A binder for this site on an EthD domain-containing protein from leotiomyceta had to solve two chemical problems at once. It had to supply hydrogen-bond partners to the exposed backbone of a β-strand, and it had to cover neighboring hydrophobic side chains while accommodating the charges on an adjacent helix. The structures described here were modeled, so every effect on binding should be read as a prediction rather than a measurement.

Target sequence: MGKSQGLFSVTISAKRKPGMDEDAYHKYISETHAGHLKHLLVEKKIVDYTMDIENLFPNLPSINRSPYDAFVTIVFRNIEDYVSVKNDPHYMSVVNPDHGNFADGPSTMMSFGWFEKHVADGKLVEG

Starting sequence of the 64-residue minibinder: SKSDLVKLLEAVLKGVDVEVDVEKRGDYYYVIITLLNSTSGIGKILLRLNAEQYRDLKEFMASR

The binder's first helix lay against target Phe8, Ile79, Tyr82, Val83, Met110 and Phe112. A binder loop reached target Ile12 and His99, then led into the third strand, which paired with the target backbone at Thr108 and Met110. Each design was compared with the template, the best sequence so far, beginning with this one.

## Design 1: positions 8 and 45

Swapping binder Leu8 to Trp and Ile45 to Trp was predicted to weaken binding greatly. Leu8, in the first helix, had rested against target Tyr82 and Phe112, and Ile45, in the third strand, against Met110. The variant had no reliable bound arrangement. The bulky indoles may have crowded the interface, though neither could be blamed individually. The template stayed unchanged.

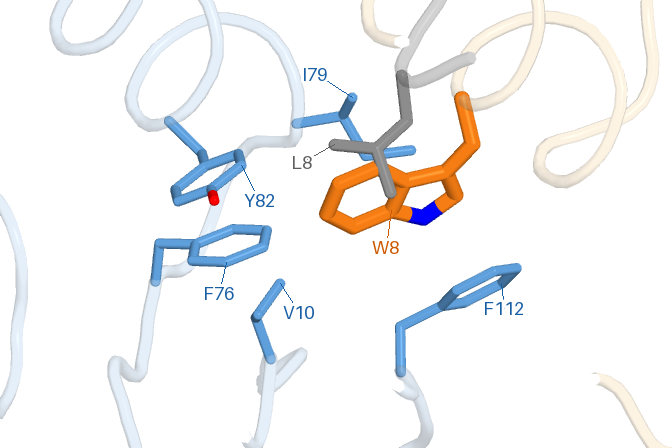
Binder Leu8 to Trp near target Ile79, Tyr82 and Phe112, with the old side chain gray, the new one orange and target residues blue. Only one of the repeated predictions is pictured each time, with dashes for its possible hydrogen bonds; only those that persist from model to model count as bonds in the text.

## Design 2: positions 8 and 46

With binder Leu8 to Arg and Leu46 to Tyr, the design was far less likely to bind, by the model, and was discarded. Leu46, in the third strand, had touched target Met109 and hydrogen-bonded through its backbone to Met110. No dependable complex emerged. Burying arginine's charge among aromatic rings could be costly, but the tyrosine may also have contributed.

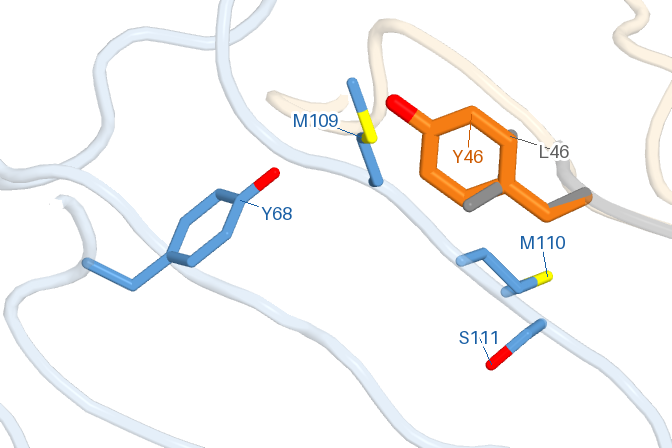
Binder Leu46 to Tyr, laid onto the earlier design's pose, beside target Tyr68, Met109, Met110 and Ser111.

## Design 3: position 45

Binder Ile45 to Val was predicted to be harmless. Valine, also β-branched and well suited to a strand, kept the contact with target Met110, suggesting that isoleucine's extra carbon was dispensable. A new hydrogen bond from binder Lys14 to target Asn87 brought no evident advantage, and the template kept Ile45.

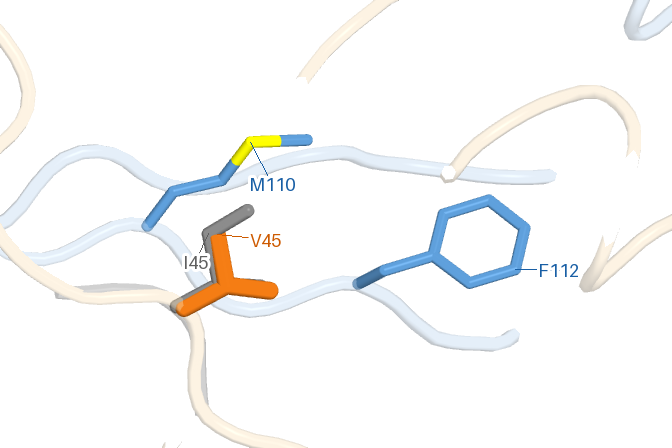
Binder Ile45 to Val beside target Met110 and Phe112.

## Design 4: position 41

Expected affinity was essentially unchanged by swapping binder Gly41 to Ala. This loop glycine had only grazed target His99, Ala103, Gly105 and Thr108. The added methyl met His99, and binder Lys7 gained contact with target Glu80, but the backbone of binder Ser40 lost its hydrogen bond to His99. These changes may have canceled out. Glycine was retained.

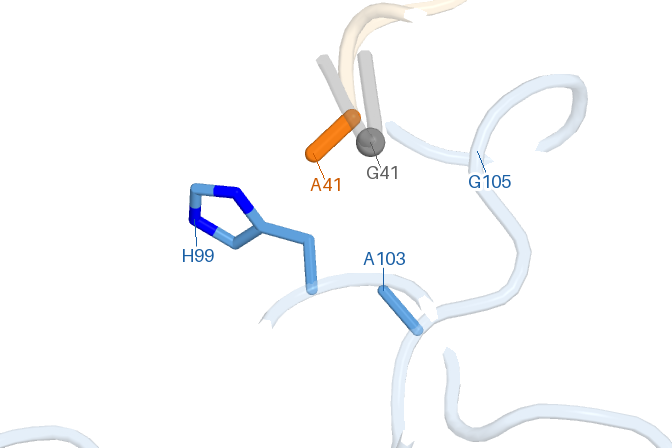
Binder Gly41 to Ala near target His99, Ala103 and Gly105.

## Design 5: positions 8 and 45

Binder Leu8 to Ile, combined with Ile45 to His, was expected to reduce affinity sharply. The model could not place this variant with confidence. Isoleucine is less favorable in a helix than leucine, and histidine brought a polar ring to a position that had faced target Met110. Either could have mattered, and both were dropped.

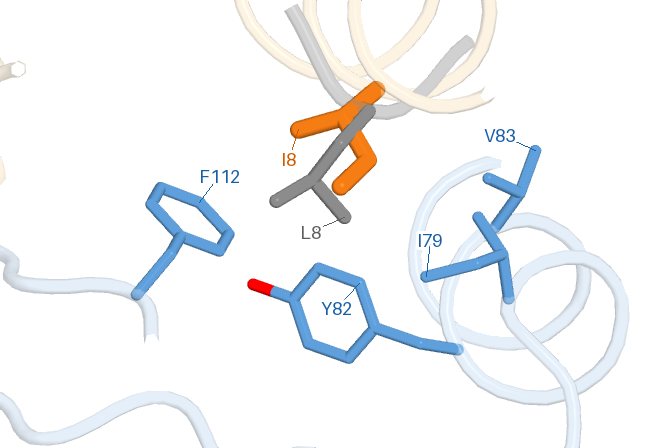
Binder Leu8 to Ile among target Ile79, Tyr82, Val83 and Phe112.

## Design 6: position 42

On its own, binder Ile42 to Arg was predicted to be harmful. The isoleucine had extended from the loop onto target Ile12 and Met110, whereas the arginine variant found no convincing binding position. A long, charged side chain was probably a poor match for this nonpolar patch. The template kept isoleucine.

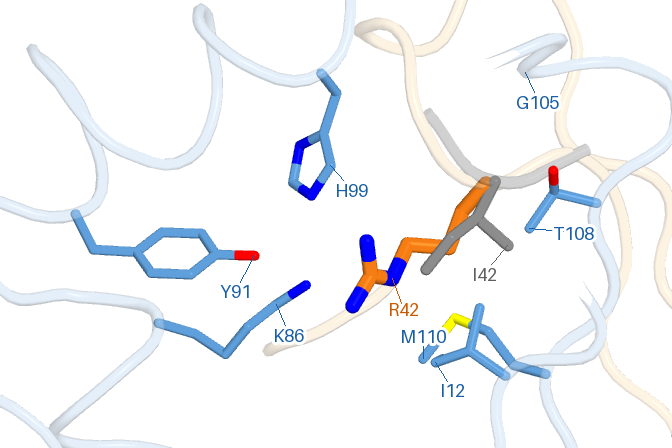
Binder Ile42 to Arg, with target residues including Ile12, His99, Thr108 and Met110.

## Design 7: position 8

The model judged the binder less likely to bind after Leu8 to Thr. Threonine still reached target Phe112 but lost Tyr82. Being shorter and more polar, it presumably covered the aromatic surface less well. The swap was not kept.

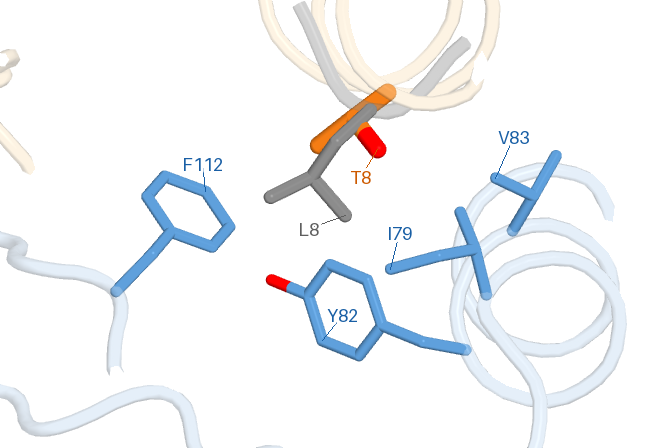
Binder Leu8 to Thr near target Ile79, Tyr82, Val83 and Phe112.

## Design 8: position 46

Swapping binder Leu46 to Met made no appreciable difference to predicted binding. Methionine preserved both the contact with target Met109 and the backbone hydrogen bond to Met110. A flexible hydrophobic chain of similar size apparently served equally well, and leucine stayed in the template.

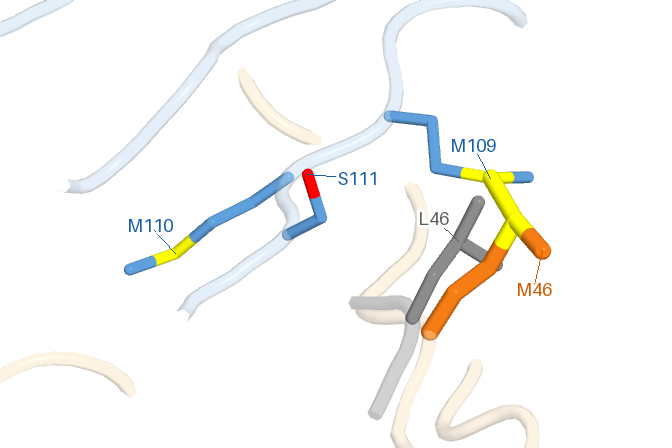
Binder Leu46 to Met alongside target Met109, Met110 and Ser111.

## Design 9: positions 45 and 46

Together, binder Ile45 to Phe and Leu46 to Trp were predicted to weaken binding. The original side chains had met target Met110 and Met109, respectively, but the variant's placement was uncertain. Since valine and methionine had been tolerated here, ring bulk may have disturbed the strand pairing, although neither ring was tested alone. The template was unchanged.

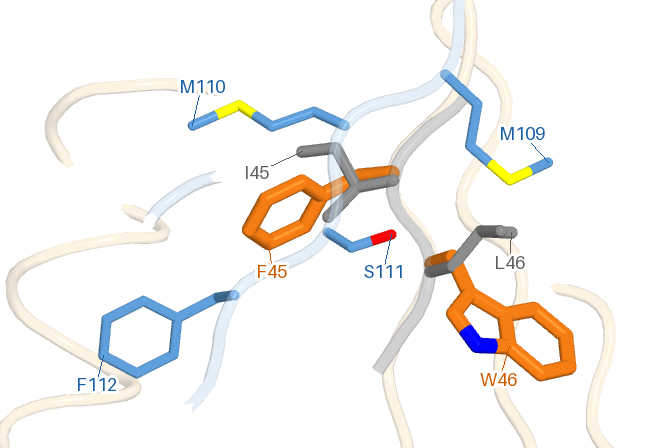
Binder Ile45 to Phe and Leu46 to Trp along target Met109 through Phe112.

## Design 10: positions 41 and 42

Binder Gly41 to Tyr with Ile42 to His was expected to reduce affinity. Tyrosine reached target Asn96, His99 and Gly100, and histidine still touched Ile12 and Met110. Binder Ser40 lost its hydrogen bond to His99, but that had also happened in design 4 without a net penalty. Histidine's polarity or loop strain from tyrosine may have outweighed the added contact. Neither swap was adopted.

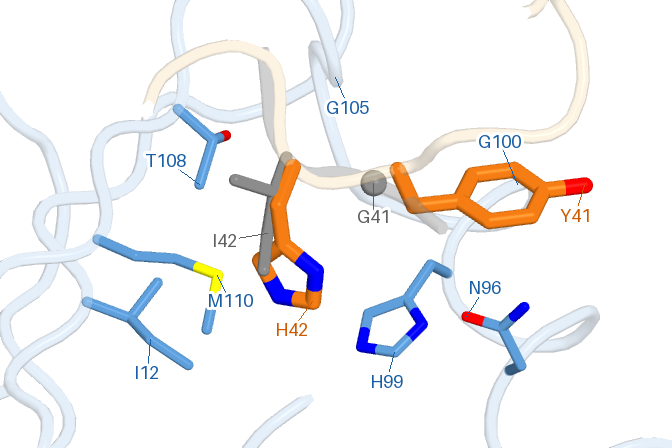
Binder Gly41 to Tyr and Ile42 to His, with target residues including Ile12, Asn96, His99 and Met110.

## Design 11: position 4

Binder Asp4 to Val was predicted to strengthen binding. Near the start of the first helix, aspartate had lain against target Phe8 and Ile79. Valine kept those contacts and added Phe112, while binder Ala11 gained contact with target Lys86. Replacing a carboxylate with hydrocarbon probably made this hydrophobic patch easier to bury. This design became the template.

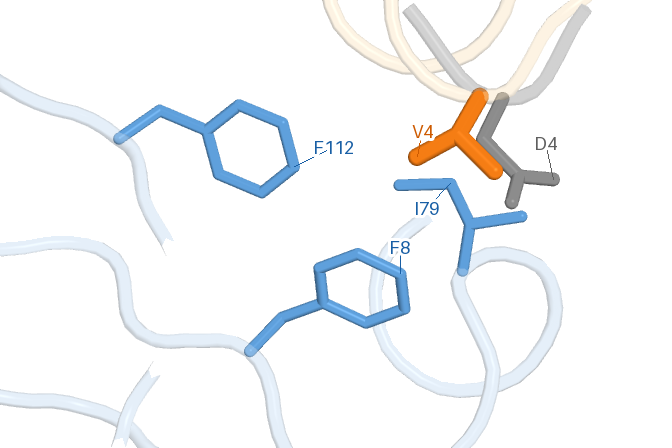
Binder Asp4 to Val beside target Phe8, Ile79 and Phe112.

## Design 12: position 7

Swapping binder Lys7 to Arg left the design less likely to bind, by the model. Both side chains extended from the first helix, leaned on target Ile79 and formed a salt bridge with Glu80, so the contacts did not explain the difference. Lysine was retained.

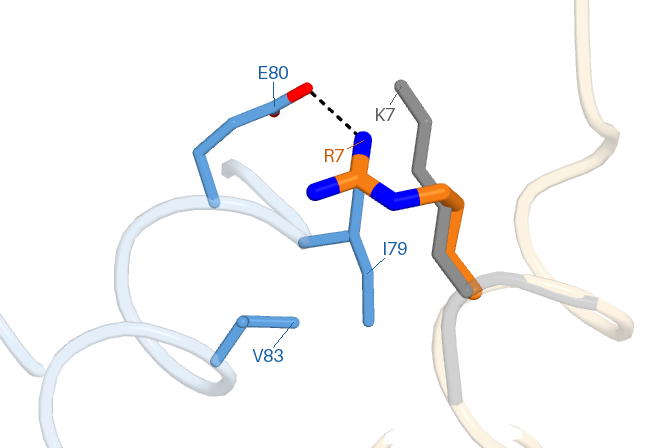
Binder Lys7 to Arg near target Ile79, Glu80 and Val83.

## Design 13: positions 12 and 42

Binder Val12 to Gln plus Ile42 to Arg was predicted to be very harmful. In the first helix, valine had touched target Met110. Glutamine kept that contact, reached Phe112 and hydrogen-bonded to Tyr82. Arginine, however, left target Ile12 and Met110 for Pro106. Binder Val4 also lost target Phe112, and binder Leu8 lost Met110. Design 6 made arginine the likelier cause, and both swaps were discarded.

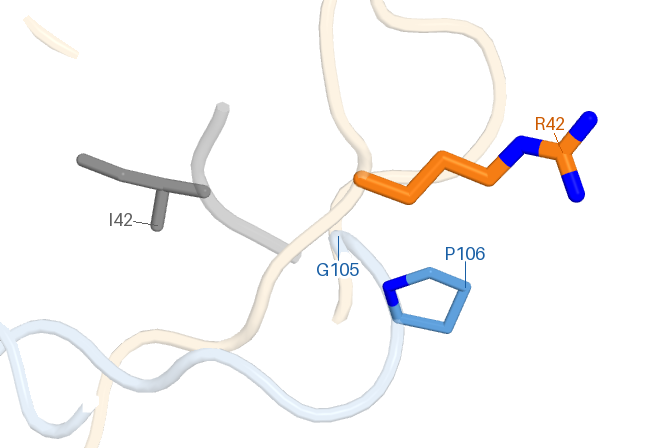
Binder Ile42 to Arg near target Gly105 and Pro106, with the old binder laid onto the new pose.

## Design 14: position 42

Binder Ile42 to Thr was expected to reduce affinity greatly. Threonine remained against target Met110 but no longer reached Ile12. Because it shares isoleucine's β-branching, the result suggested that length and nonpolar character were what this position needed. The template kept Ile42.

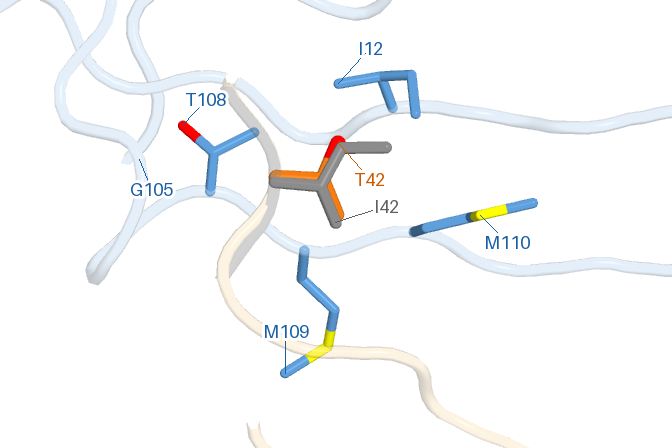
Binder Ile42 to Thr, with target residues including Ile12, Thr108 and Met110.

## Design 15: positions 8 and 12

The pairing of binder Leu8 to Phe and Val12 to Glu was expected to enhance affinity. In the template, leucine had touched target Ile79, Tyr82, Met110 and Phe112. Phenylalanine gave up Ile79 but held the rest, placing a ring among aromatic neighbors. Glutamate kept valine's contact with Met110, lay against Tyr82 and hydrogen-bonded to it, and formed a salt bridge with target Lys86. Either swap, or both, could account for the gain. Both entered the template.

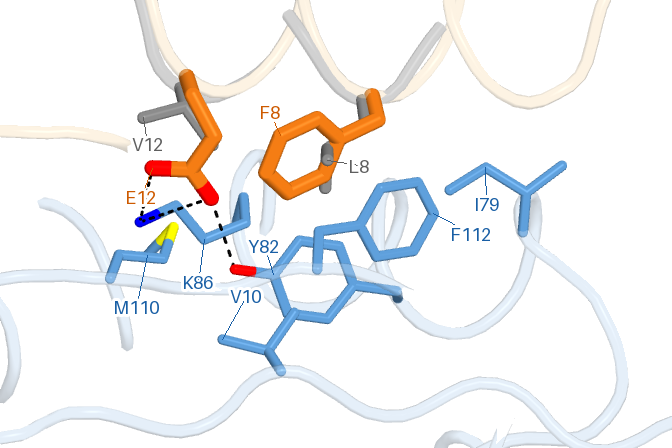
Binder Leu8 to Phe and Val12 to Glu, with target residues including Tyr82, Lys86, Met110 and Phe112.

## Design 16: position 12

Binder Glu12 to His was predicted to be harmless. Histidine preserved the hydrogen bond to target Tyr82 and the contact with Met110, and it rested against Lys86 without a salt bridge. Binder Ala11 lost touch with target Val83. The salt bridge therefore seemed replaceable, but with no gain, glutamate stayed.

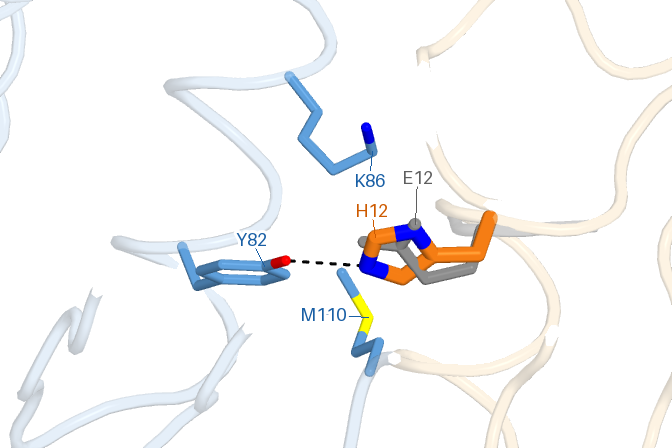
Binder Glu12 to His beside target Tyr82, Lys86 and Met110.

## Design 17: positions 12 and 42

By the model, binder Glu12 to Arg with Ile42 to Gln was much less likely to bind. Arginine still touched target Met110, but lost the hydrogen bond to Tyr82 and brought a positive charge close to Lys86. Glutamine met Thr108 and Met110 but missed target Ile12. A new backbone hydrogen bond from binder Gly41 to Thr108 did not compensate. Repulsion and poorer hydrophobic coverage may both have contributed, and the template stood.

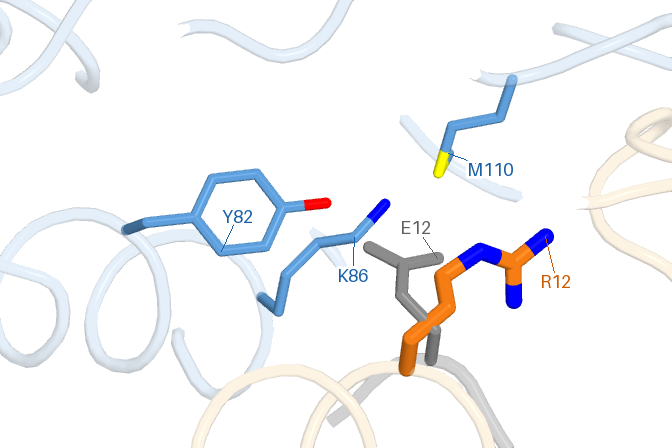
Binder Glu12 to Arg near target Tyr82, Lys86 and Met110.

## Design 18: positions 12 and 57

Binder Glu12 to Asn and Leu57 to Phe left predicted binding about the same. Asparagine hydrogen-bonded to target Tyr82 and Lys86 and touched Met110, again suggesting that a neutral polar group could serve. Position 57, in the second helix, made no lasting target contact with either side chain, and binder Ala11 lost target Val83. Neither swap was carried forward.

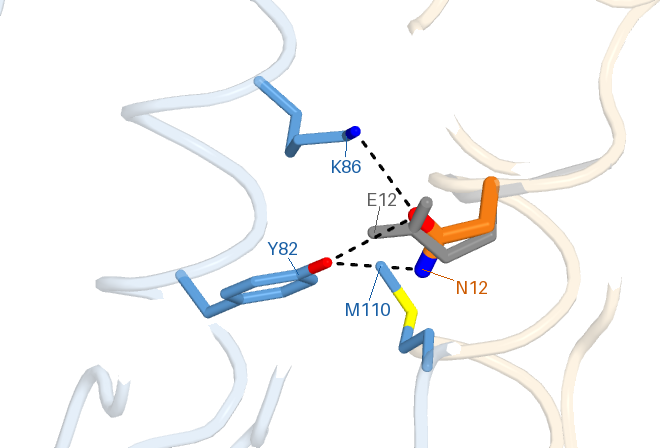
Binder Glu12 to Asn beside target Tyr82, Lys86 and Met110.

## The final template

Design 15 was the best overall, carrying Asp4 to Val, Leu8 to Phe and Val12 to Glu, all in the first helix. Its interface was modeled with confidence, and it was far more likely to bind than the starting design, by the model.

Final sequence: SKSVLVKFLEAELKGVDVEVDVEKRGDYYYVIITLLNSTSGIGKILLRLNAEQYRDLKEFMASR

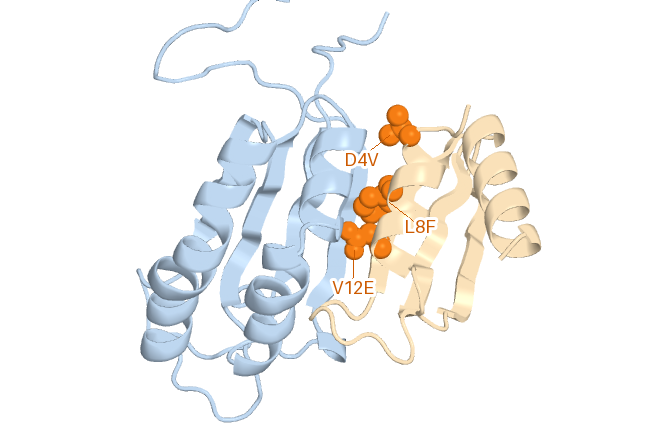
The final complex, with the target pale blue, the binder pale orange and side chains that differ from the start as orange spheres.

## What this target wants

The predictions favored a binder helix with hydrophobic side chains at positions 4 and 8: valine against target Phe8, Ile79 and Phe112, and leucine or phenylalanine against Tyr82, Met110 and Phe112. Lysine was preferred to arginine at position 7, opposite target Glu80. In the best-performing designs, position 12 hydrogen-bonded to target Tyr82, with glutamate, histidine and asparagine faring similarly beside Lys86.

In the loop, the predictions favored keeping binder Ile42 against target Ile12 and Met110, since every design that replaced it fared worse. Backbone hydrogen bonds from binder residues 43, 44 and 46 held the target at Gly105, Thr108 and Met110. Along this strand, moderate hydrophobic side chains suited the model: isoleucine or valine at 45, and leucine or methionine at 46, with the unvaried Leu47 covering target Phe112.

The clearest predicted liabilities were polar or charged side chains at binder position 42, threonine at 8 and aspartate at 4. Rings at 45 or 46, tryptophan, arginine or isoleucine at 8, and a positive charge facing target Lys86 also looked worth avoiding, although that evidence came only from paired swaps.